The binder covers a mostly helical patch of a bacterial VapC family toxin, part of a type II toxin-antitoxin system. The patch mixes nonpolar and polar side chains, with an aspartate in one neighboring loop and a lysine, a serine and a phenylalanine in another.

Target sequence: MMIADTSALMAVLMDEPEGSSLHNAMVRDGTVLVSTGTAVELMIVALGKDDAVYQSAVQLLGKSFIRLTPLDETQMRAAVKAYQRFGKGRHPASLNFGDTFAYALATTRRLPLLFKGDDFVQTDIVPVV

The starting binder is a nanobody of 124 residues: QVQLVESGGGLVQAGDSLTLSCAASGRTYIIKQMGWFRQHPGKEREFVASISRKSGSTYYADSVKGRFTISRDDVKNMVYLQMNSLKPEDTAVYYCAADLVLLSEGLADDVDYWGQGTQVTVSS

Computed backbone of the complex, before any changes:
């Protein structure tokens, strides 16, 4: 089981060079948790692209290996603590608003996080790759 | 809405070649990948090959690597499967598939659009 961040999901949707390997990692694992906060961010970013990207985002979140996980009060509090510790303007990791949902879910569930780029490298997150 | 129509199936001898074709129509601009699955008698559909619409990247099941080649014609919205060195084990119903995300092993239940299928029979 793993958690997926918006950066990994967008890489798949935009057919970025990393997209195929990130998608294959999720499929091989078979159970990928996505915070509903991450899902909102993903869908809003996809709306900003075009109709094809938006339709792809809808289908991706409905795939059999994706498990949408509710952003509840526990996750909300963990997201705020993540920002206090690693947030933009507070720490070199520079987590933004959307990053906090993926971080909170990964740390509270003690699962590795699938992401692209440097967003979580300077945190205590356990990366999938 | 997307419709997929396969053609090119038939009866051939072991070692022969066949080319399958798939025509896509409708809202084809939403398709990110097209490809082929196959279903052996009494088995689930299994991944054969796919091609990305944007990048042209190709992916193959291990059982067909080096023998099968997937290609596309974006102007005609066509996808082709060139099947060389056919074996009796390749006998199956071959389905064209299209997906808004990705086609991969183990994802038959996640495929967005299917064709009706075309029979390929390889005699020994």
């Amino acid at each position: 089981m793993m958690i997926a961040d918006t950066s990994a999901l967008m890489a798949v949707l935009m057919d970025e060079p990393e997209g195929s390997s990130l998608h294959n990692a999720m499929v091989r694992d078979g159970t990928v948790l996505v915070s509903t906060g991450t899902a909102v961010e993903l869908m809003i970013v996809a709306l900003g692209k075009d109709d094809a990207v938006y339709q792809s985002a809808v289908q991706l979140l409905g795939k059999s290996f994706i498990r949408l996980t509710p952003l509840d009060e526990t996750q909300m509090r963990a997201a705020v603590k993540a920002y206090q510790r690693f947030g933009k303007g507070r720490h070199p990791a520079s987590l933004n608003f959307g990053d906090t949902f993926a971080y909170a879910l990964a740390t509270t569930r003690r699962l590795p996080l699938l992401f692209k780029g440097d967003d979580f490298v300077q945190t205590d997150i356990v990366p999938v790759v | 809405q997307v419709q997929l129509v396969e053609s090119g199936g038939g009866l051939v001898q072991a070692g022969d070649s066949l080319t399958l074709s798939c025509a896509a129509s409708g809202r084809t601009y939403i398709i990110k990948q097209m490809g082929w699955f196959r279903q052996h008698p009494g088995k689930e559909r299994e991944f054969v090959a796919s091609i990305s619409r944007k990048s042209g990247s190709t992916y193959y099941a291990d059982s067909v690597k080096g023998r099968f080649t997937i290609s596309r014609d974006d102007v005609k919205n066509m996808v082709y499967l060139q099947m060389n060195s056919l074996k009796p084990e390749d006998t199956a119903v071959y389905y064209c598939a299209a997906d808004l995300v990705l086609l991969s092993e183990g994802l038959a239940d996640d495929v967005d659009y299917w064709g009706q299928g075309t029979q390929v029979t390889v005699s020994s």

Every structure and binding outcome here comes from computation, and nothing has been measured. Numbering runs sequentially along each chain and follows no antibody scheme.

At the start, the binder's CDR1 loop reaches target D51 through R27 and Y29, while CDR2 hydrogen bonds to target D15 through S52. In CDR3, L100, V101, L102 and L107 supply nonpolar contacts, and D99, D110 and D112 gather around target K63. Each variant is made from and compared with the parent sequence, meaning the best design so far. All substitutions are in the binder.

What does I30→V, which removes one carbon from a CDR1 side chain, do to binding?

Prediction: Predicted affinity rises, and this variant becomes the parent sequence. Isoleucine and valine both only graze target A52 and S56, so the contacts do not explain the gain.

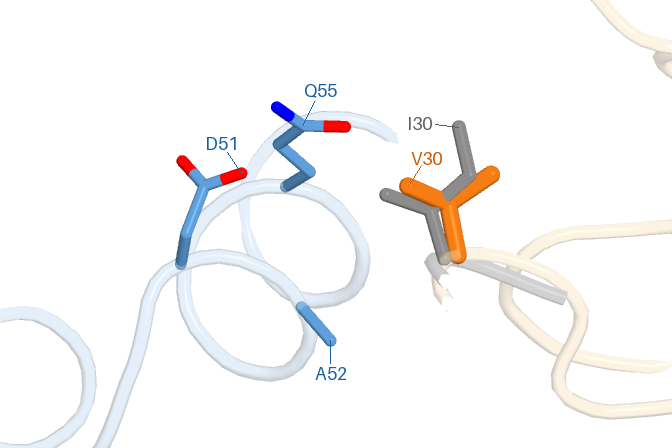
I30→V near target D51, A52 and Q55, with the old side chain in gray, the new one in orange and target residues in blue. Only one of the repeated predictions is pictured each time, with dashes for its possible hydrogen bonds; the description keeps to bonds found in a majority of the models.

How does the binder respond to E105→G in CDR3?

Prediction: Predicted binding is greatly reduced. E105 makes only glancing contact with target V27, yet without it the binder cannot be placed reliably. Glycine removes a negative charge and frees the backbone, and either change might matter in this particular sequence.

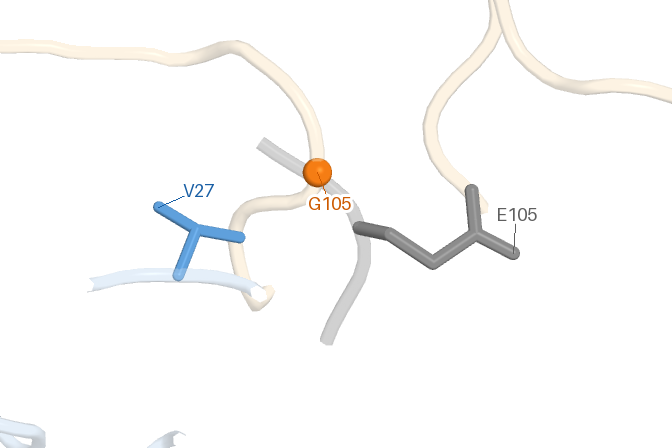
E105→G beside target V27, with the variant laid onto the parent's pose.

What follows from K32→Y + L100→E + L102→V, spanning CDR1 and CDR3?

Prediction: This variant is expected to be a much weaker binder. In the parent, K32 rests against target L13, L100 against target Q55 and Q59, and L102 against target H23 and F65. Afterward, no dependable binding arrangement emerges. Putting a charge in place of a packed leucine could be costly, but the three effects cannot be separated.

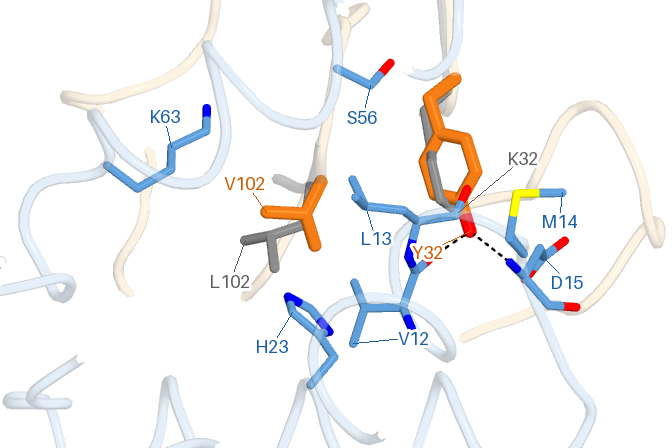
K32→Y and L102→V with target V12, L13, M14, D15, H23, S56 and K63.

Where does S52→R + L102→R + E105→G, a shift toward positive charge, take the design?

Prediction: Predicted affinity falls sharply. The parent has light contacts from S52 to target D15 and from E105 to target V27, with L102 lying against target H23 and F65. The variant's position on the target is uncertain. E105→G has a similar effect alone in this parent, so the result says little about the arginines.

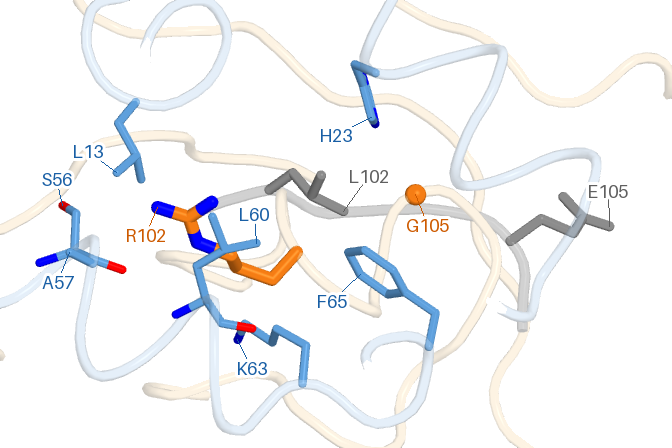
L102→R and E105→G overlaid on the parent's pose, with target L13, H23, S56, A57, L60, K63 and F65.

What does L102→R do by itself?

Prediction: Predicted binding is essentially unchanged, and the parent sequence stays. Arginine gives up leucine's contact with target F65, keeps target H23, and adds packing against target S20 and a salt bridge to target D15. Elsewhere, binder Y29 and V30 settle against target D51 and Q55, respectively, while binder K54 loses its packing against target D15. The gains and losses appear to cancel.

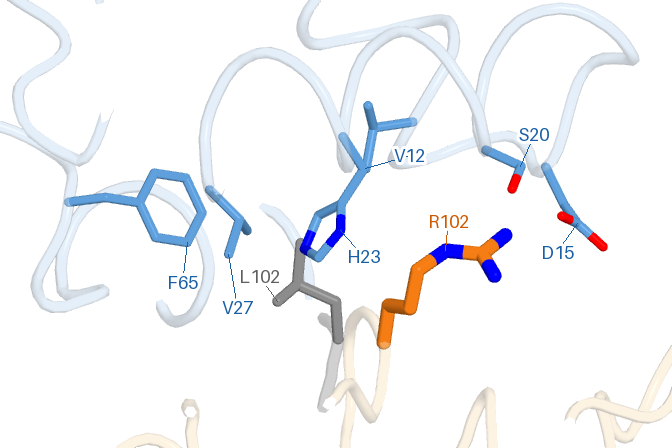
L102→R among target V12, D15, S20, H23, V27 and F65.

What happens when V30→S puts a small polar side chain in CDR1?

Prediction: There is a large drop in predicted affinity. Serine skims target A52 and S56 just as valine does, so the contacts offer no explanation. Since isoleucine and valine both fare better, a branched nonpolar side chain may help shape this loop.

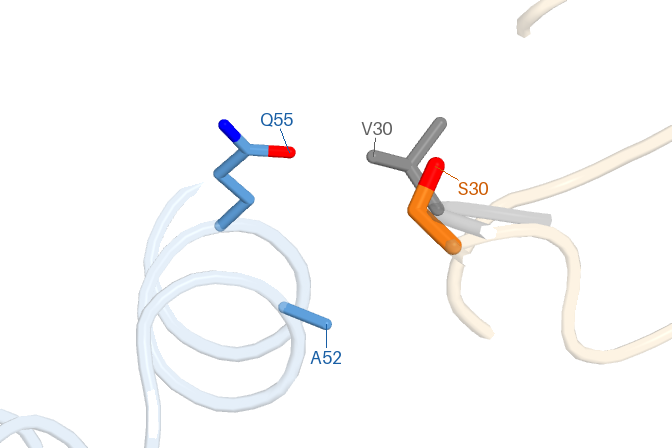
V30→S next to target A52 and Q55.

How does Q33→E + S52→R + L102→R fare, with one substitution in each CDR?

Prediction: Predicted binding is improved, and all three substitutions enter the parent sequence. R52 and R102 both form salt bridges with target D15, and R102 also lies along target S20 and H23. E33 has no lasting target contact, whereas Q33 brushes target H23. Binder Y29, V30 and E105 gain packing against target D51, Q55 and N24, respectively, while binder K54 and L107 lose theirs against target D15 and F65.

Because L102→R alone is neutral, the gain needs at least one of its companions. The second salt bridge may help, and E33 might balance the added positive charge, but this comparison isolates neither.

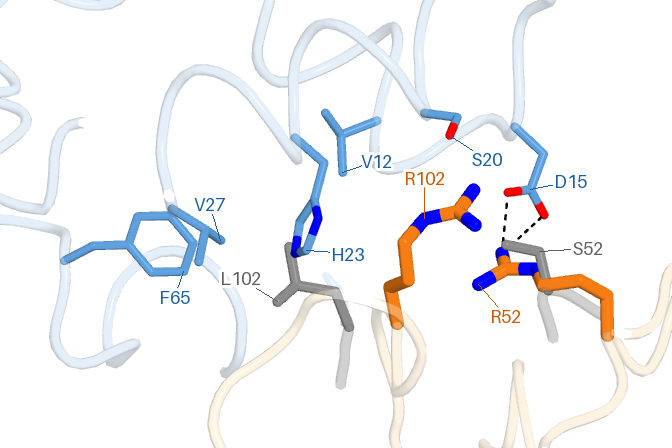
L102→R and S52→R with target V12, D15, S20, H23, V27 and F65.

What comes of R102→I + E105→D + G106→D, all within CDR3?

Prediction: A much weaker binder is expected. I102 packs against target V12 and H23 but cannot keep the salt bridge to target D15. E105's hydrogen bond to target N24 and salt bridge to target R28 disappear, as does G106's faint contact with target H23, and neither new aspartate engages the target steadily.

The binder shifts, gaining hydrogen bonds to target H23, D15 and the backbone of V12, while binder Y29 and V30 release target D51 and Q55. New hydrogen bonds can evidently accompany a poorer overall prediction.

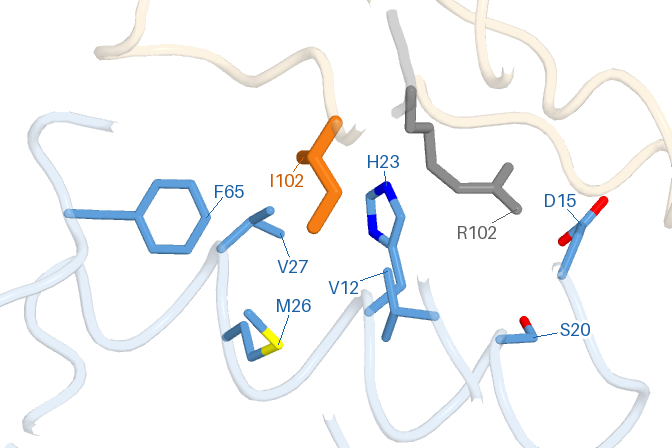
R102→I amid target V12, D15, S20, H23, M26, V27 and F65.

What is the effect of another CDR3 combination, S104→P + E105→G + V111→I?

Prediction: Predicted affinity falls. G105 lacks glutamate's bonds to target N24 and R28 and only brushes target N24 and V27. Position 104 stays marginal near target H23, and position 111 has no stable target contact in either form. Binder K32 gains a salt bridge to target D15. Proline may constrain the loop unfavorably, though no single substitution can be blamed.

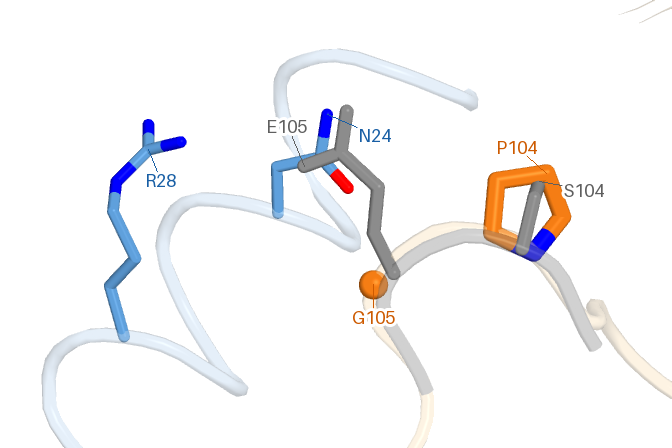
E105→G and S104→P near target N24 and R28.

How does R27→H in CDR1 affect the interface?

Prediction: Predicted binding is reduced. Arginine forms a salt bridge with target D51, while histidine finds no steady partner, and binder Y29 also loses its packing against that aspartate. Histidine is shorter and mostly uncharged at neutral pH, which probably makes it a poor match here.

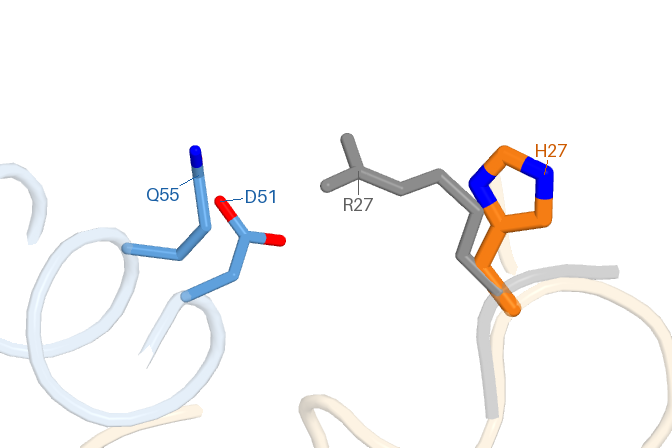
R27→H with target D51 and Q55.

What if V101→W places a large aromatic ring in CDR3?

Prediction: Predicted affinity falls steeply. Valine nestles against target Q59, L60 and K63, whereas the tryptophan variant has no trustworthy placement. The likely reading is that this space cannot hold so large a side chain.

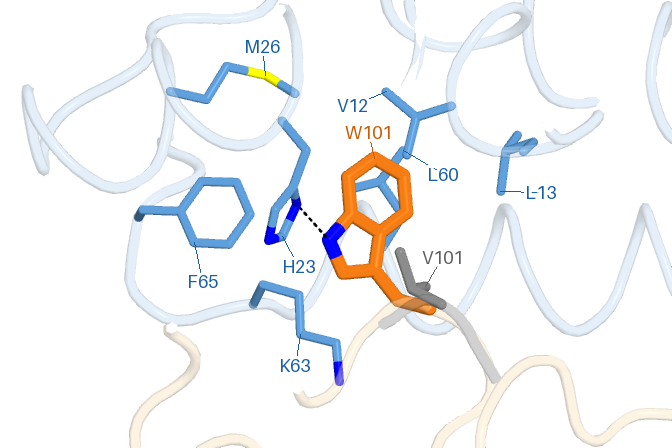
V101→W among target V12, L13, H23, M26, L60, K63 and F65.

What does D99→H + L107→F + D110→N do to CDR3's interface?

Prediction: The variant is expected to bind far more weakly. In the parent, D99 forms a salt bridge with target K63, L107 leans on target V27, and D110 hydrogen bonds to target K63 and S64. No convincing complex forms after the substitutions. Removing two negative charges near a lysine is a plausible cause, although the bulkier F107 may contribute.

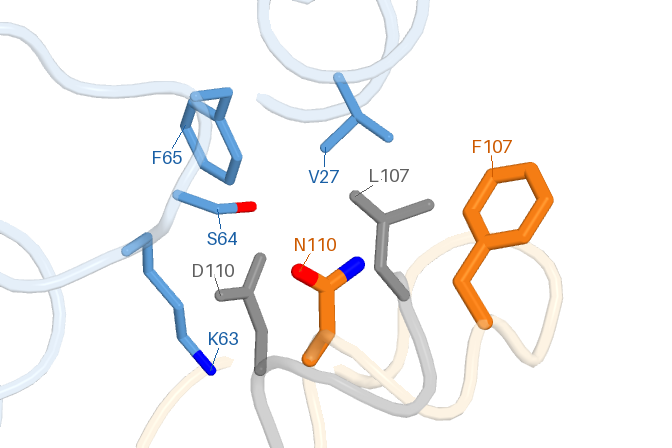
D110→N and L107→F with target V27, K63, S64 and F65.

How does V101→L, which adds a single carbon, compare with the parent?

Prediction: Predicted binding is reduced. Leucine retains target L60 and K63 but loses target Q59. Binder K32 gains a salt bridge to target D15 and binder L100 gains packing against target S56, without making up the difference. Together with the tryptophan result, this suggests a site suited to valine's compact shape.

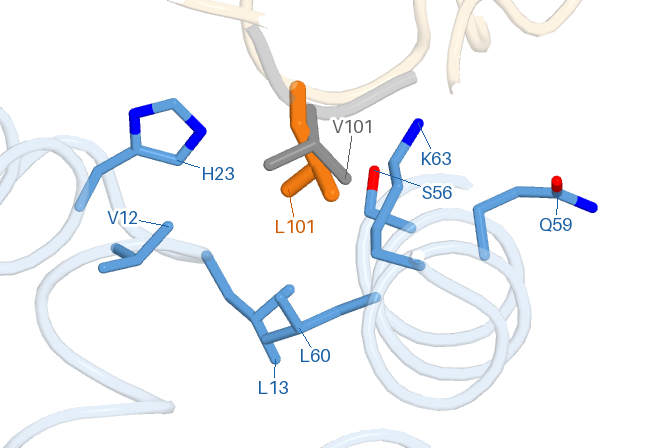
V101→L with target V12, L13, H23, S56, Q59, L60 and K63.

And what about L100→Y at the neighboring position?

Prediction: This is expected to be a weaker binder. Tyrosine preserves the packing against target Q55 and Q59 and the backbone hydrogen bond to target S56, and it adds packing against that serine. The contacts do not account for the decline, a reminder that touching more of the target need not mean fitting it better.

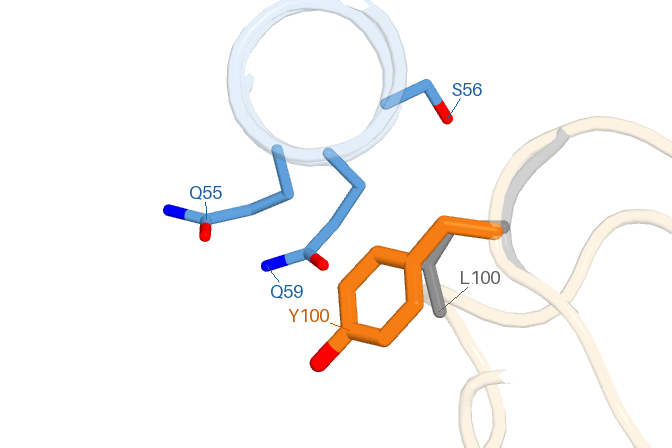
L100→Y beside target Q55, S56 and Q59.

What does E105→G do now that the parent carries E33, R52 and R102?

Prediction: Predicted affinity rises, and G105 joins the parent sequence. The contacts do not show why. Glutamate's bonds to target N24 and R28 give way to faint contacts with target H23, N24 and V27, and binder K32 loses its hydrogen bond to the backbone of target L13.

The same substitution is very damaging in the earlier parent, so its effect depends on the surrounding sequence. This variant also differs from the unsuccessful S52→R + L102→R + E105→G variant only by Q33→E. E33 therefore matters in this background, even without a steady target contact. Likewise, the loss with S104→P + E105→G + V111→I now points to P104, I111 or both.

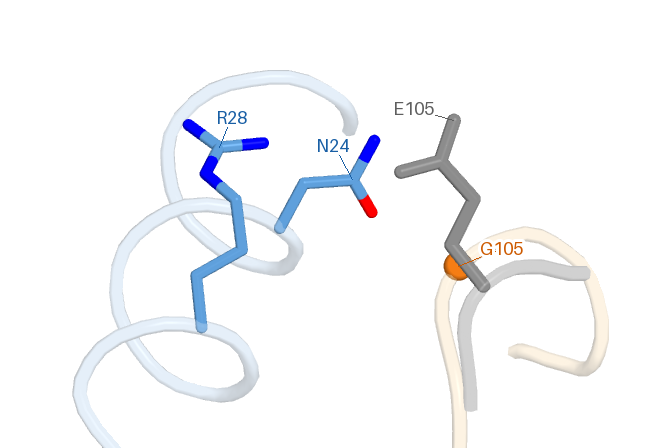
E105→G near target N24 and R28.

What happens when D110→N alone swaps a carboxylate for an amide?

Prediction: Predicted binding is severely reduced. D110 packs against target K63 and S64, hydrogen bonding to the lysine through its own backbone and to both the side chain and backbone of the serine. Asparagine holds none of these contacts. The binder shifts, with V101 losing target Q59 and L107 losing target V27. The two side chains are similar in size, so aspartate's charge and paired acceptor oxygens are probably what count.

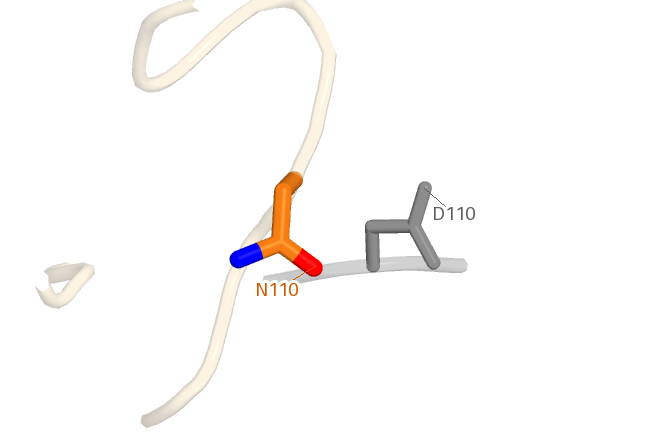
D110→N with the parent binder laid onto the new pose and no target residue near enough to draw.

How does R102→K, an exchange of positive side chains, turn out?

Prediction: Predicted affinity is about the same, and the parent keeps arginine. Lysine still lies along target S20 and H23 but makes no salt bridge to target D15, and binder R27 loses its bridge to target D51. Neither bridge seems indispensable in this setting, perhaps because binder R52 and Y29 still engage those aspartates.

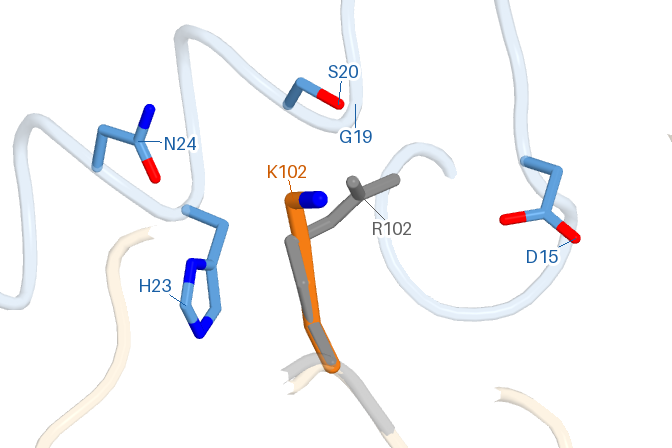
R102→K with target D15, G19, S20, H23 and N24.

The best design overall carries I30→V + Q33→E + S52→R + L102→R + E105→G. Its interface is modelled with confidence, and it is expected to be a much stronger binder than the starting nanobody.

Final sequence: QVQLVESGGGLVQAGDSLTLSCAASGRTYVIKEMGWFRQHPGKEREFVASIRRKSGSTYYADSVKGRFTISRDDVKNMVYLQMNSLKPEDTAVYYCAADLVRLSGGLADDVDYWGQGTQVTVSS

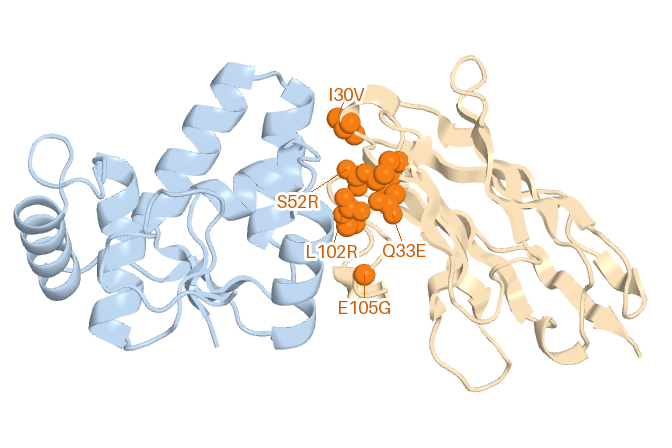
The whole final complex, with the target in pale blue, the binder in pale orange and the side chains that differ from the start as orange spheres.

Against this target, the predictions favor an acidic group of binder residues, D99, D110 and D112, around target K63, with the clearest evidence for D110, which also holds target S64. They favor aliphatic side chains of fitting size nearby: leucine at binder position 100 against target Q55 and Q59, and valine at 101 against target Q59, L60 and K63. Binder L107 covers target V27, though it is never varied alone.

The target's aspartates are met by arginines, with binder R27 and its neighbor Y29 at target D51, and binder R52 and R102 at target D15. Position 102 is fairly tolerant, as leucine and lysine each match arginine where compared. The predictions also prefer valine at binder position 30, and glycine at 105 only when E33 accompanies R52 and R102. They disfavor neutralizing D110, enlarging V101, or placing tyrosine at 100, serine at 30 or histidine at 27.